The surface this antibody covers is a patch of strands and loops on a DUF192 domain-containing protein from Streptomyces. It is rich in arginines, with a few aspartates and hydrophobic side chains among them.

Here is the target: MPMLTTPETPHPVPLEVARSAQSRRRGLLGRDGIDGALLLSPASAVHTLGMRFPIDVAYLDRTLRVMAVRTMPPGRVGLPRPGARHVLEAEAGAMERWGIRPGVRVGIRDP

And here is our starting antibody Fv: VH: QVQLVQSGAEVKKPGASVKVSCKAFGYTDTDYYMHWVRQAPGQGLEWVGWIDLENGKTNYAQKFQGRVTMTRDTSISTAYMELSRLRSDDTAVYYCARQDDIRPGLDIWGQGTMVTVSS VL: DIQMTQSPSSVSASVGDRVTIACRASESIEDNLNWYQQRPGKAPQLLIWAATNLQSGVPSRFSGSGSGTDFTLTINSLQPEDFATYYCQQDGIKGSTFGGGTKLEIK

Backbone model:
Amino acid sequence: MPMLTTPETPHPVPLEVARSAQSRRRGLLGRDGIDGALLLSPASAVHTLGMRFPIDVAYLDRTLRVMAVRTMPPGRVGLPRPGARHVLEAEAGAMERWGIRPGVRVGIRDP
Amino acid sequence: QVQLVQSGAEVKKPGASVKVSCKAFGYTDTDYYMHWVRQAPGQGLEWVGWIDLENGKTNYAQKFQGRVTMTRDTSISTAYMELSRLRSDDTAVYYCARQDDIRPGLDIWGQGTMVTVSS
Amino acid sequence: DIQMTQSPSSVSASVGDRVTIACRASESIEDNLNWYQQRPGKAPQLLIWAATNLQSGVPSRFSGSGSGTDFTLTINSLQPEDFATYYCQQDGIKGSTFGGGTKLEIK
């Protein structure tokens, strides 16, 4: 299982990676939460239509640097963000706890 | 096994253009960047640019801006680099090399294509 | 453009030696630094990605360290197949740059 790393958290976070078009469209639909984070790649936009819980969304450039972070309640549509290559999703509040904010570069560690 | 196979050696005169191909075999459905890197005889590696194989967007080294065009044909898993207005100092081996979308590093390289530019 | 300076440009060493190769960036590149090995007549091969991560299939005698502007590749207990040229590469939003290379020769 891949792990998400950040400069500010001492503990790697469990990471799911969605690369297929089907898994990217699915996202976190059908779930009541997530332990860790989900990376959608490639992706530049996100929606929460049909979601059961609010999420934090981080938009990442090609180098995995955070461009923006948003909290999205269920039932919203986010417009594509120019320059974004990846979208990182987690439960609401998680990005702040992990120190994920604009300018921070996240890492992915293989098992 | 993933493998990148490049087109054969080219000999060109100054002012001409060259188009090098890079075909991927054993490709997965994961998205990748294709980089082009050249090496003049006896010299080091020089980055030319990359193309995003998902959407075709490119990023070229400033030195090559206006002379290089990178394209791809996803139906045959092939990337291309075209370099125009060739000069003798463009003589080099040109490599294609892939980067995983979510990991840095050029993990698979083509065998290289020698391009010789002589008057 | 970010400039990458490798040192030394060449080094002579014996099998079993420990060798270090340095790479310096003209500005901070955080951990956006990769290391490659190139044997004569061959394409380069990835050794280390993101400064410290060993590529799959690369022997554990290779290691990378550093962040920001100063980076080091270390080869512990040099083997005959390690005599090659080594390159660092930064790859960021502005594009990519290779170092000038370090040729590792048998003494």

Every structure and binding outcome we discuss is predicted by a model, not measured. Numbering is sequential along each chain. Antibody residues are labelled heavy or light, and the rest belong to the target. Each trial is compared with the baseline, the best design up to that point.

Trial 1 pairs heavy D100I with heavy G105Q. Heavy Asp100 forms a salt bridge with Arg19, while heavy Gly105 has no regular partner. Predicted affinity falls. The model cannot place the variant confidently, and although isoleucine cannot keep that bridge, either replacement could be responsible.

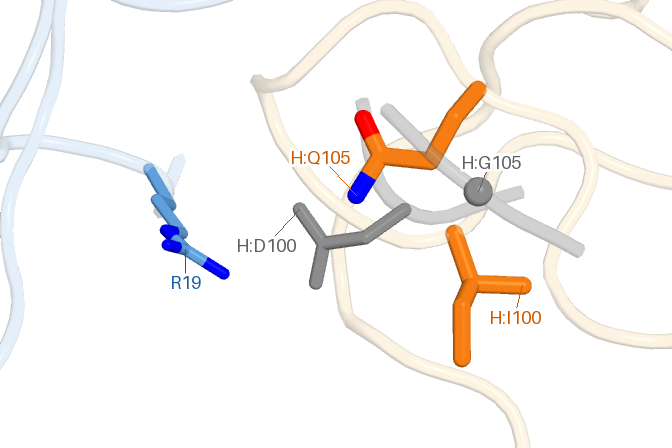
Heavy D100I and heavy G105Q, with old side chains in gray, new ones in orange and target Arg19 in blue. In every panel, a dashed line is a polar contact in that particular model; a bond that most other predictions lack is treated as absent in the text.

Trial 2 is light I93P, where the isoleucine in CDR-L3 rests against Asp61. This is expected to hurt. No reliable pose emerges, but proline may distort the loop by constraining its backbone.

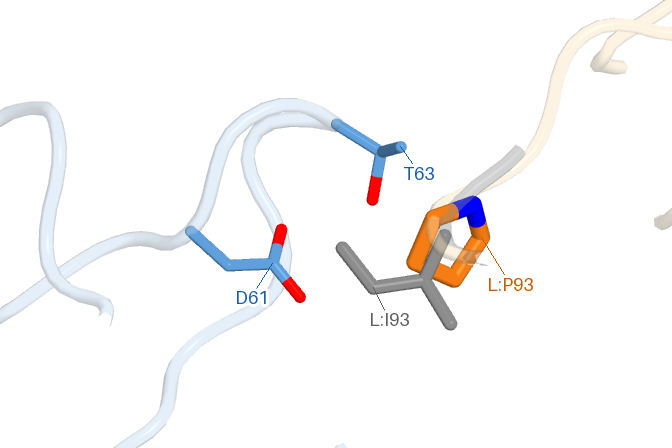
Light I93P with target Asp61 and Thr63.

Trial 3 combines heavy D100Y and heavy D101W in CDR-H3. The first aspartate pairs with Arg19, and the second with Arg85 while hydrogen-bonding to Ser41. The modelled interaction gets weaker. With the placement uncertain, we can only suspect the added bulk or, again, the missing charge opposite Arg19.

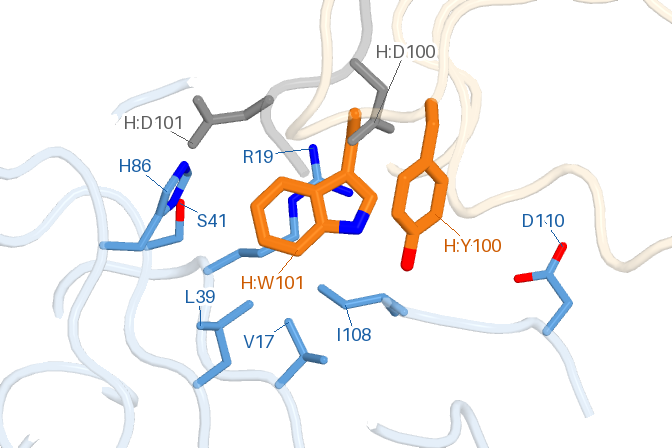
Heavy D100Y and heavy D101W with target residues including Arg19, Ser41 and His86.

In trial 4, light G95T changes a CDR-L3 glycine that makes no consistent contact. By the model, the variant is less likely to bind. Its pose is unresolved, and the contacts offer no explanation.

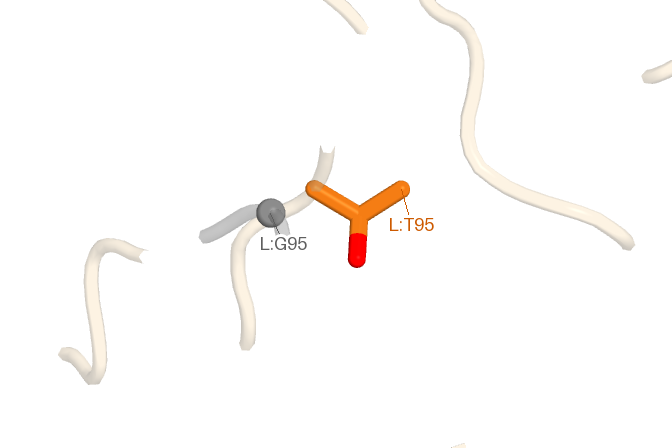
Light G95T, with no target residue close enough to draw.

Trial 5, still on the starting design, is heavy D101K, reversing the charge of the residue that engages Ser41 and Arg85. Predicted affinity rises sharply, and this becomes the baseline. The lysine only grazes Ser41 and His86, but the antibody shifts. Heavy Arg103 gains a hydrogen bond to the Ile108 backbone, light Asn32 gains one to Arg62, and light Trp49 meets Leu64. Meanwhile heavy Tyr33 and heavy Trp50 leave Arg62, and heavy Asp52 loses its bridge to Arg85. The benefit probably comes from this rearrangement more than from the lysine's own contacts.

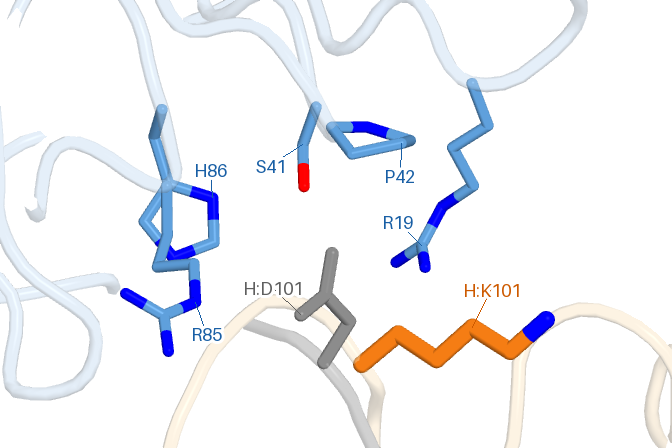
Heavy D101K with target residues including Ser41, Arg85 and His86.

Trial 6 puts light G95T on this baseline, where the glycine still lacks a partner. Predicted affinity is about unchanged, so the glycine stays. Threonine finds no partner either, and hydrogen bonds to Arg105 from light Thr52 and the light Ala50 backbone disappear. The cost of a replacement evidently can depend on its background.

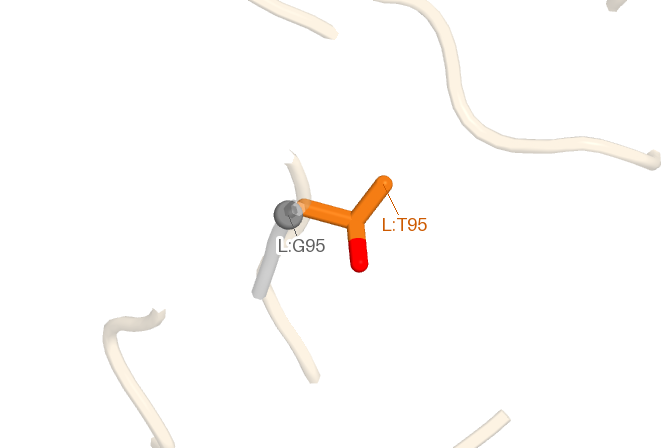
Light G95T, with no target residue in drawing range.

Trial 7 revisits light I93P, with the isoleucine now just brushing Arg62 and Arg85. The modelled interaction gets much weaker. Proline makes no lasting contact, and the same hydrogen bonds to Arg105 vanish. Since trial 6 tolerates that loss, a distorted loop is the likelier cause.

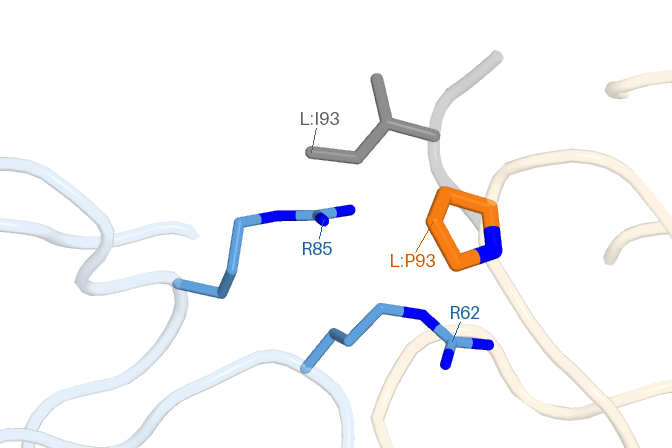
Light I93P with target Arg62 and Arg85.

Trial 8 is heavy E54V, at a CDR-H2 glutamate with no stable contact in this baseline. Predicted affinity falls steeply. The model settles on no dependable pose, and the contacts do not tell us why.

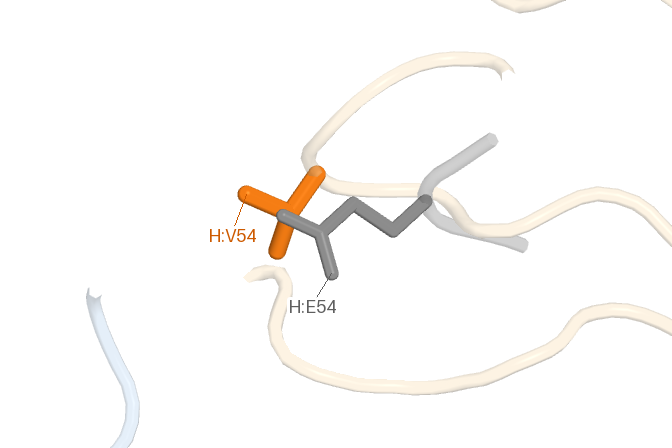
Heavy E54V, with no target residue near enough to show.

Trial 9 makes heavy I102E and heavy R103H. Heavy Ile102 nestles against Arg19, Leu39 and Ile108, while heavy Arg103 bridges to Asp110, lies against Ile108 and bonds to its backbone. The pair is expected to hurt badly. There is no trustworthy pose, but charge in a hydrophobic patch and a lost salt bridge are both plausible costs.

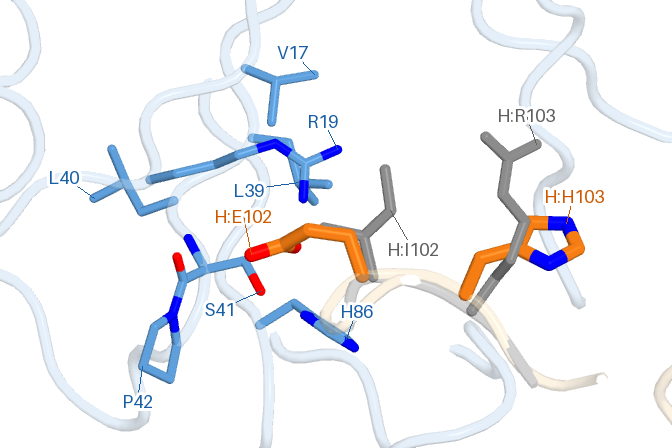
Heavy I102E and heavy R103H laid onto the baseline pose, with target residues including Val17, Arg19 and Leu39.

Trial 10 is light D31N in CDR-L1. This aspartate bridges to both Arg65 and Arg105 and hydrogen-bonds to Thr63. The model finds the variant far less likely to bind and cannot position it reliably. Asparagine is nearly the same shape but neutral, which suggests that the negative charge is what matters.

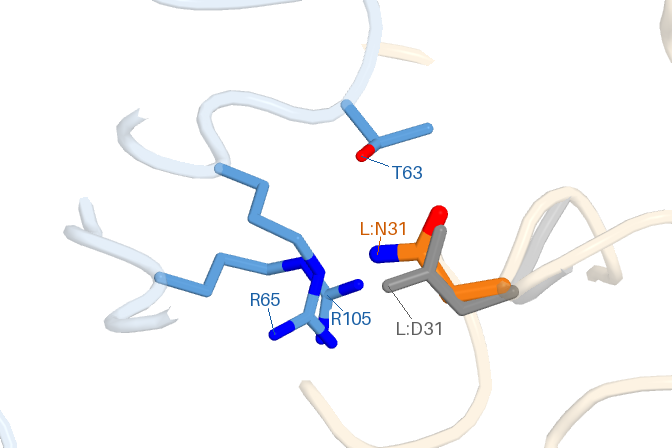
Light D31N laid onto the baseline pose, with target Thr63, Arg65 and Arg105.

Trial 11, heavy K57E, reverses the charge of a CDR-H2 lysine with no regular partner. The modelled interaction gets stronger, and we carry the replacement forward. The glutamate forms a salt bridge with Arg85, and the pose shifts again. Heavy Tyr33, heavy Trp50 and heavy Gln99 engage Arg62, while heavy Arg103 releases Ile108 and heavy Pro104 leaves Thr63. An acid likely suits this positive surface better than lysine does.

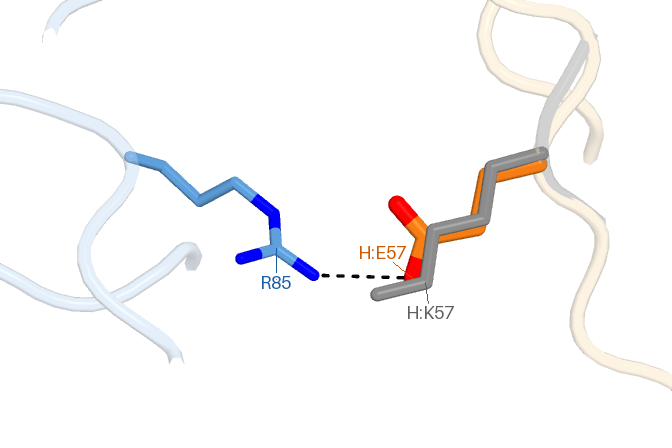
Heavy K57E with target Arg85, the earlier binder laid onto the new pose.

Trial 12 combines heavy W50V and light D91T. Both old residues hold Arg62, the tryptophan by packing and the aspartate by a salt bridge. Predicted affinity drops a long way. No clear pose remains, perhaps because Arg62 loses both an aromatic face and a countercharge, though we cannot separate the two.

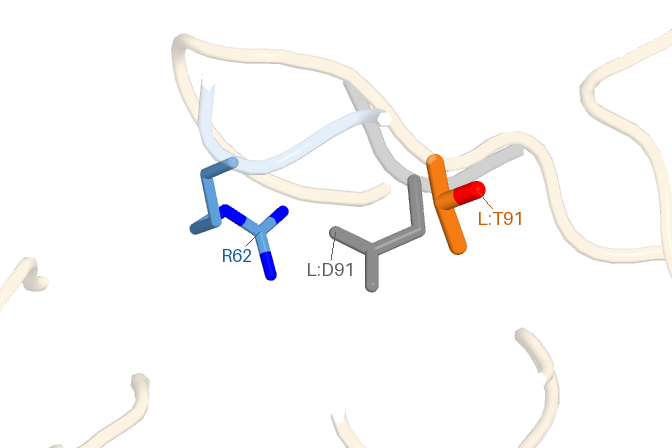
Light D91T laid onto the baseline pose, with target Arg62.

Trial 13 joins heavy E54V to heavy K101S. The glutamate now lies against Pro42, and the lysine makes a backbone hydrogen bond to His86. Together they are expected to help, and both enter the baseline. Valine keeps the Pro42 contact, and serine keeps the backbone bond while adding a hydrogen bond to Ser41. Heavy Asp31 reaches Ser41 and Pro42, although heavy Glu57 loses Arg85 and heavy Ile102 loses Val17. Nonpolar valine may suit the proline ring, but given trial 8, any benefit seems to depend on the pose or the accompanying replacements.

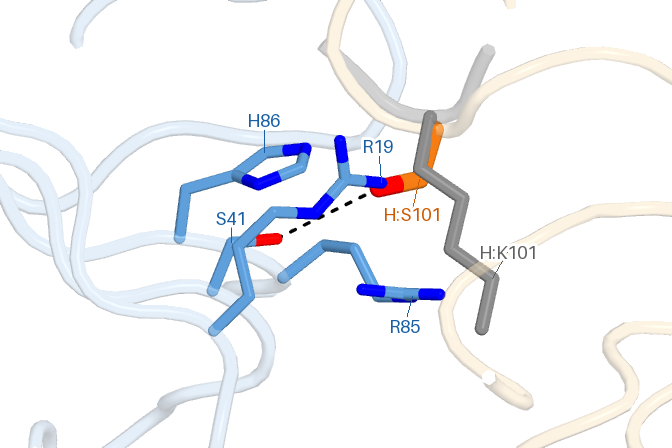
Heavy K101S with target Arg19, Ser41, Arg85 and His86.

Trial 14 makes heavy D29F in CDR-H1 and light W49R in the framework. The aspartate has no consistent contact, and the tryptophan only skims Ile108. This variant is more likely to bind, by the model, and becomes the baseline. Neither new residue holds the target. Heavy Ile102 regains Val17, heavy Asp31 leaves Ser41 and Pro42, and heavy Arg103 approaches the like-charged Arg19. These mixed changes do not clearly explain the gain.

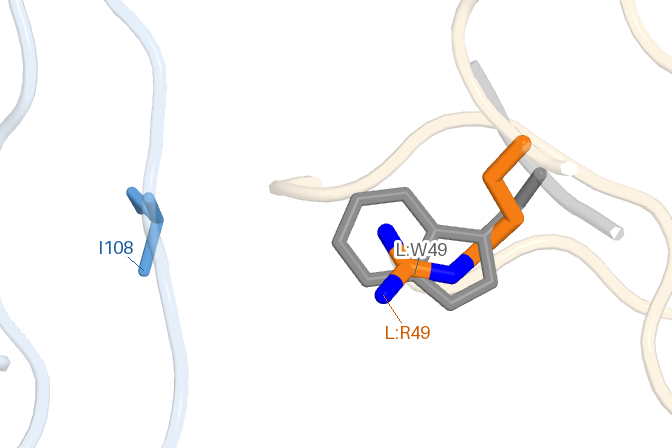
Light W49R with target Ile108.

Trial 15 pairs heavy S101G with light G92H. The serine now hydrogen-bonds to Arg19 besides its backbone bond to His86, and light Gly92 makes a backbone bond to Arg62. The modelled interaction weakens greatly. Heavy Gly101 keeps only the His86 bond, and light His92 has no steady partner. Also lost are light Asp91's bridge to Arg62, light Ile93's contact with Asp61 and heavy Asp31's backbone bond to Arg19. Histidine may disturb CDR-L3, glycine may loosen CDR-H3, or both.

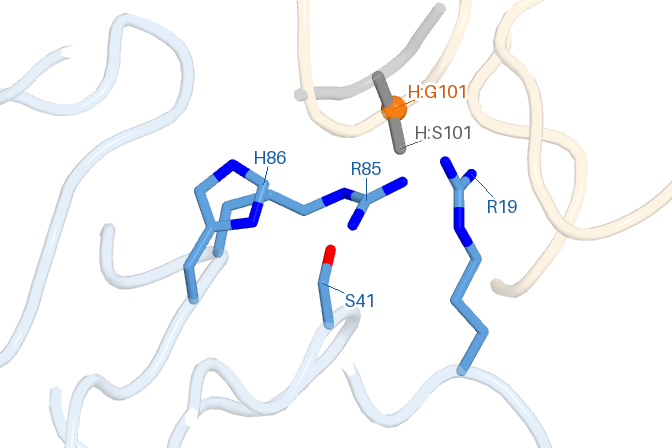
Heavy S101G with target Arg19, Ser41, Arg85 and His86.

Trial 16 is heavy D31A, at an aspartate that holds Arg19 through packing, a salt bridge and a backbone hydrogen bond. Predicted affinity falls sharply. Alanine retains just the packing, so the polar interactions probably supply most of this position's value.

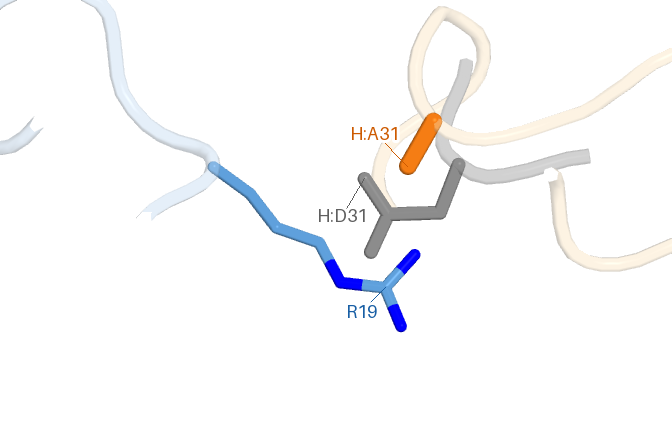
Heavy D31A with target Arg19.

The best design overall is therefore that of trial 14, with predicted affinity far above the start. It carries D29F, E54V, K57E and D101S in the heavy chain, and W49R in the light chain.

Here is its sequence: VH: QVQLVQSGAEVKKPGASVKVSCKAFGYTFTDYYMHWVRQAPGQGLEWVGWIDLVNGETNYAQKFQGRVTMTRDTSISTAYMELSRLRSDDTAVYYCARQDSIRPGLDIWGQGTMVTVSS VL: DIQMTQSPSSVSASVGDRVTIACRASESIEDNLNWYQQRPGKAPQLLIRAATNLQSGVPSRFSGSGSGTDFTLTINSLQPEDFATYYCQQDGIKGSTFGGGTKLEIK

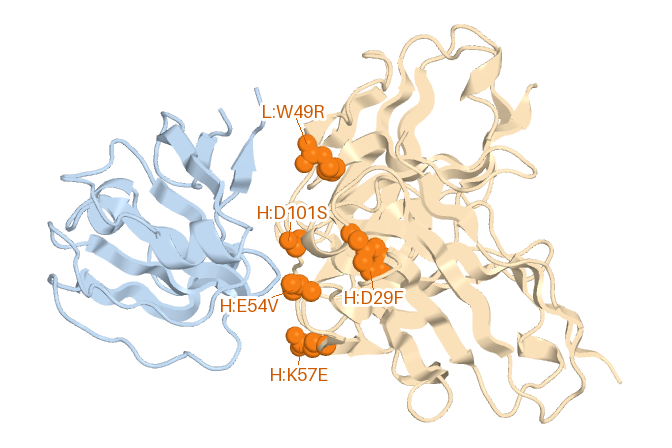
The whole final complex, with the target in pale blue, the binder in pale orange and side chains that differ from the start as orange spheres.

So what does this target want? The predictions favor acids facing its arginines: heavy Asp31 and heavy Asp100 at Arg19, heavy Asp52 at Arg85, light Glu30 at Arg65, light Asp31 at Arg105 and light Asp91 at Arg62. Single replacements support heavy Asp31 and light Asp31 most directly, while the others rest on paired replacements or contacts alone.

The favored interface also surrounds Arg62 with the aromatic heavy Tyr33 and heavy Trp50 and the polar heavy Gln99. It sets hydrophobic heavy Ile102 against Val17, Leu39 and Ile108, and positive heavy Arg103 against Asp110. At heavy position 101, it prefers lysine to aspartate, or serine when accompanied by heavy Val54, so an acid does not belong everywhere.

The predictions argue against neutralizing the acids that face Arg19 and Arg105, stripping Arg62 of its partners, or putting proline at light position 93. More tentatively, they discourage charge at heavy position 102 and bulk at light position 92. And when the pose moves, they favor testing a replacement again in its new setting.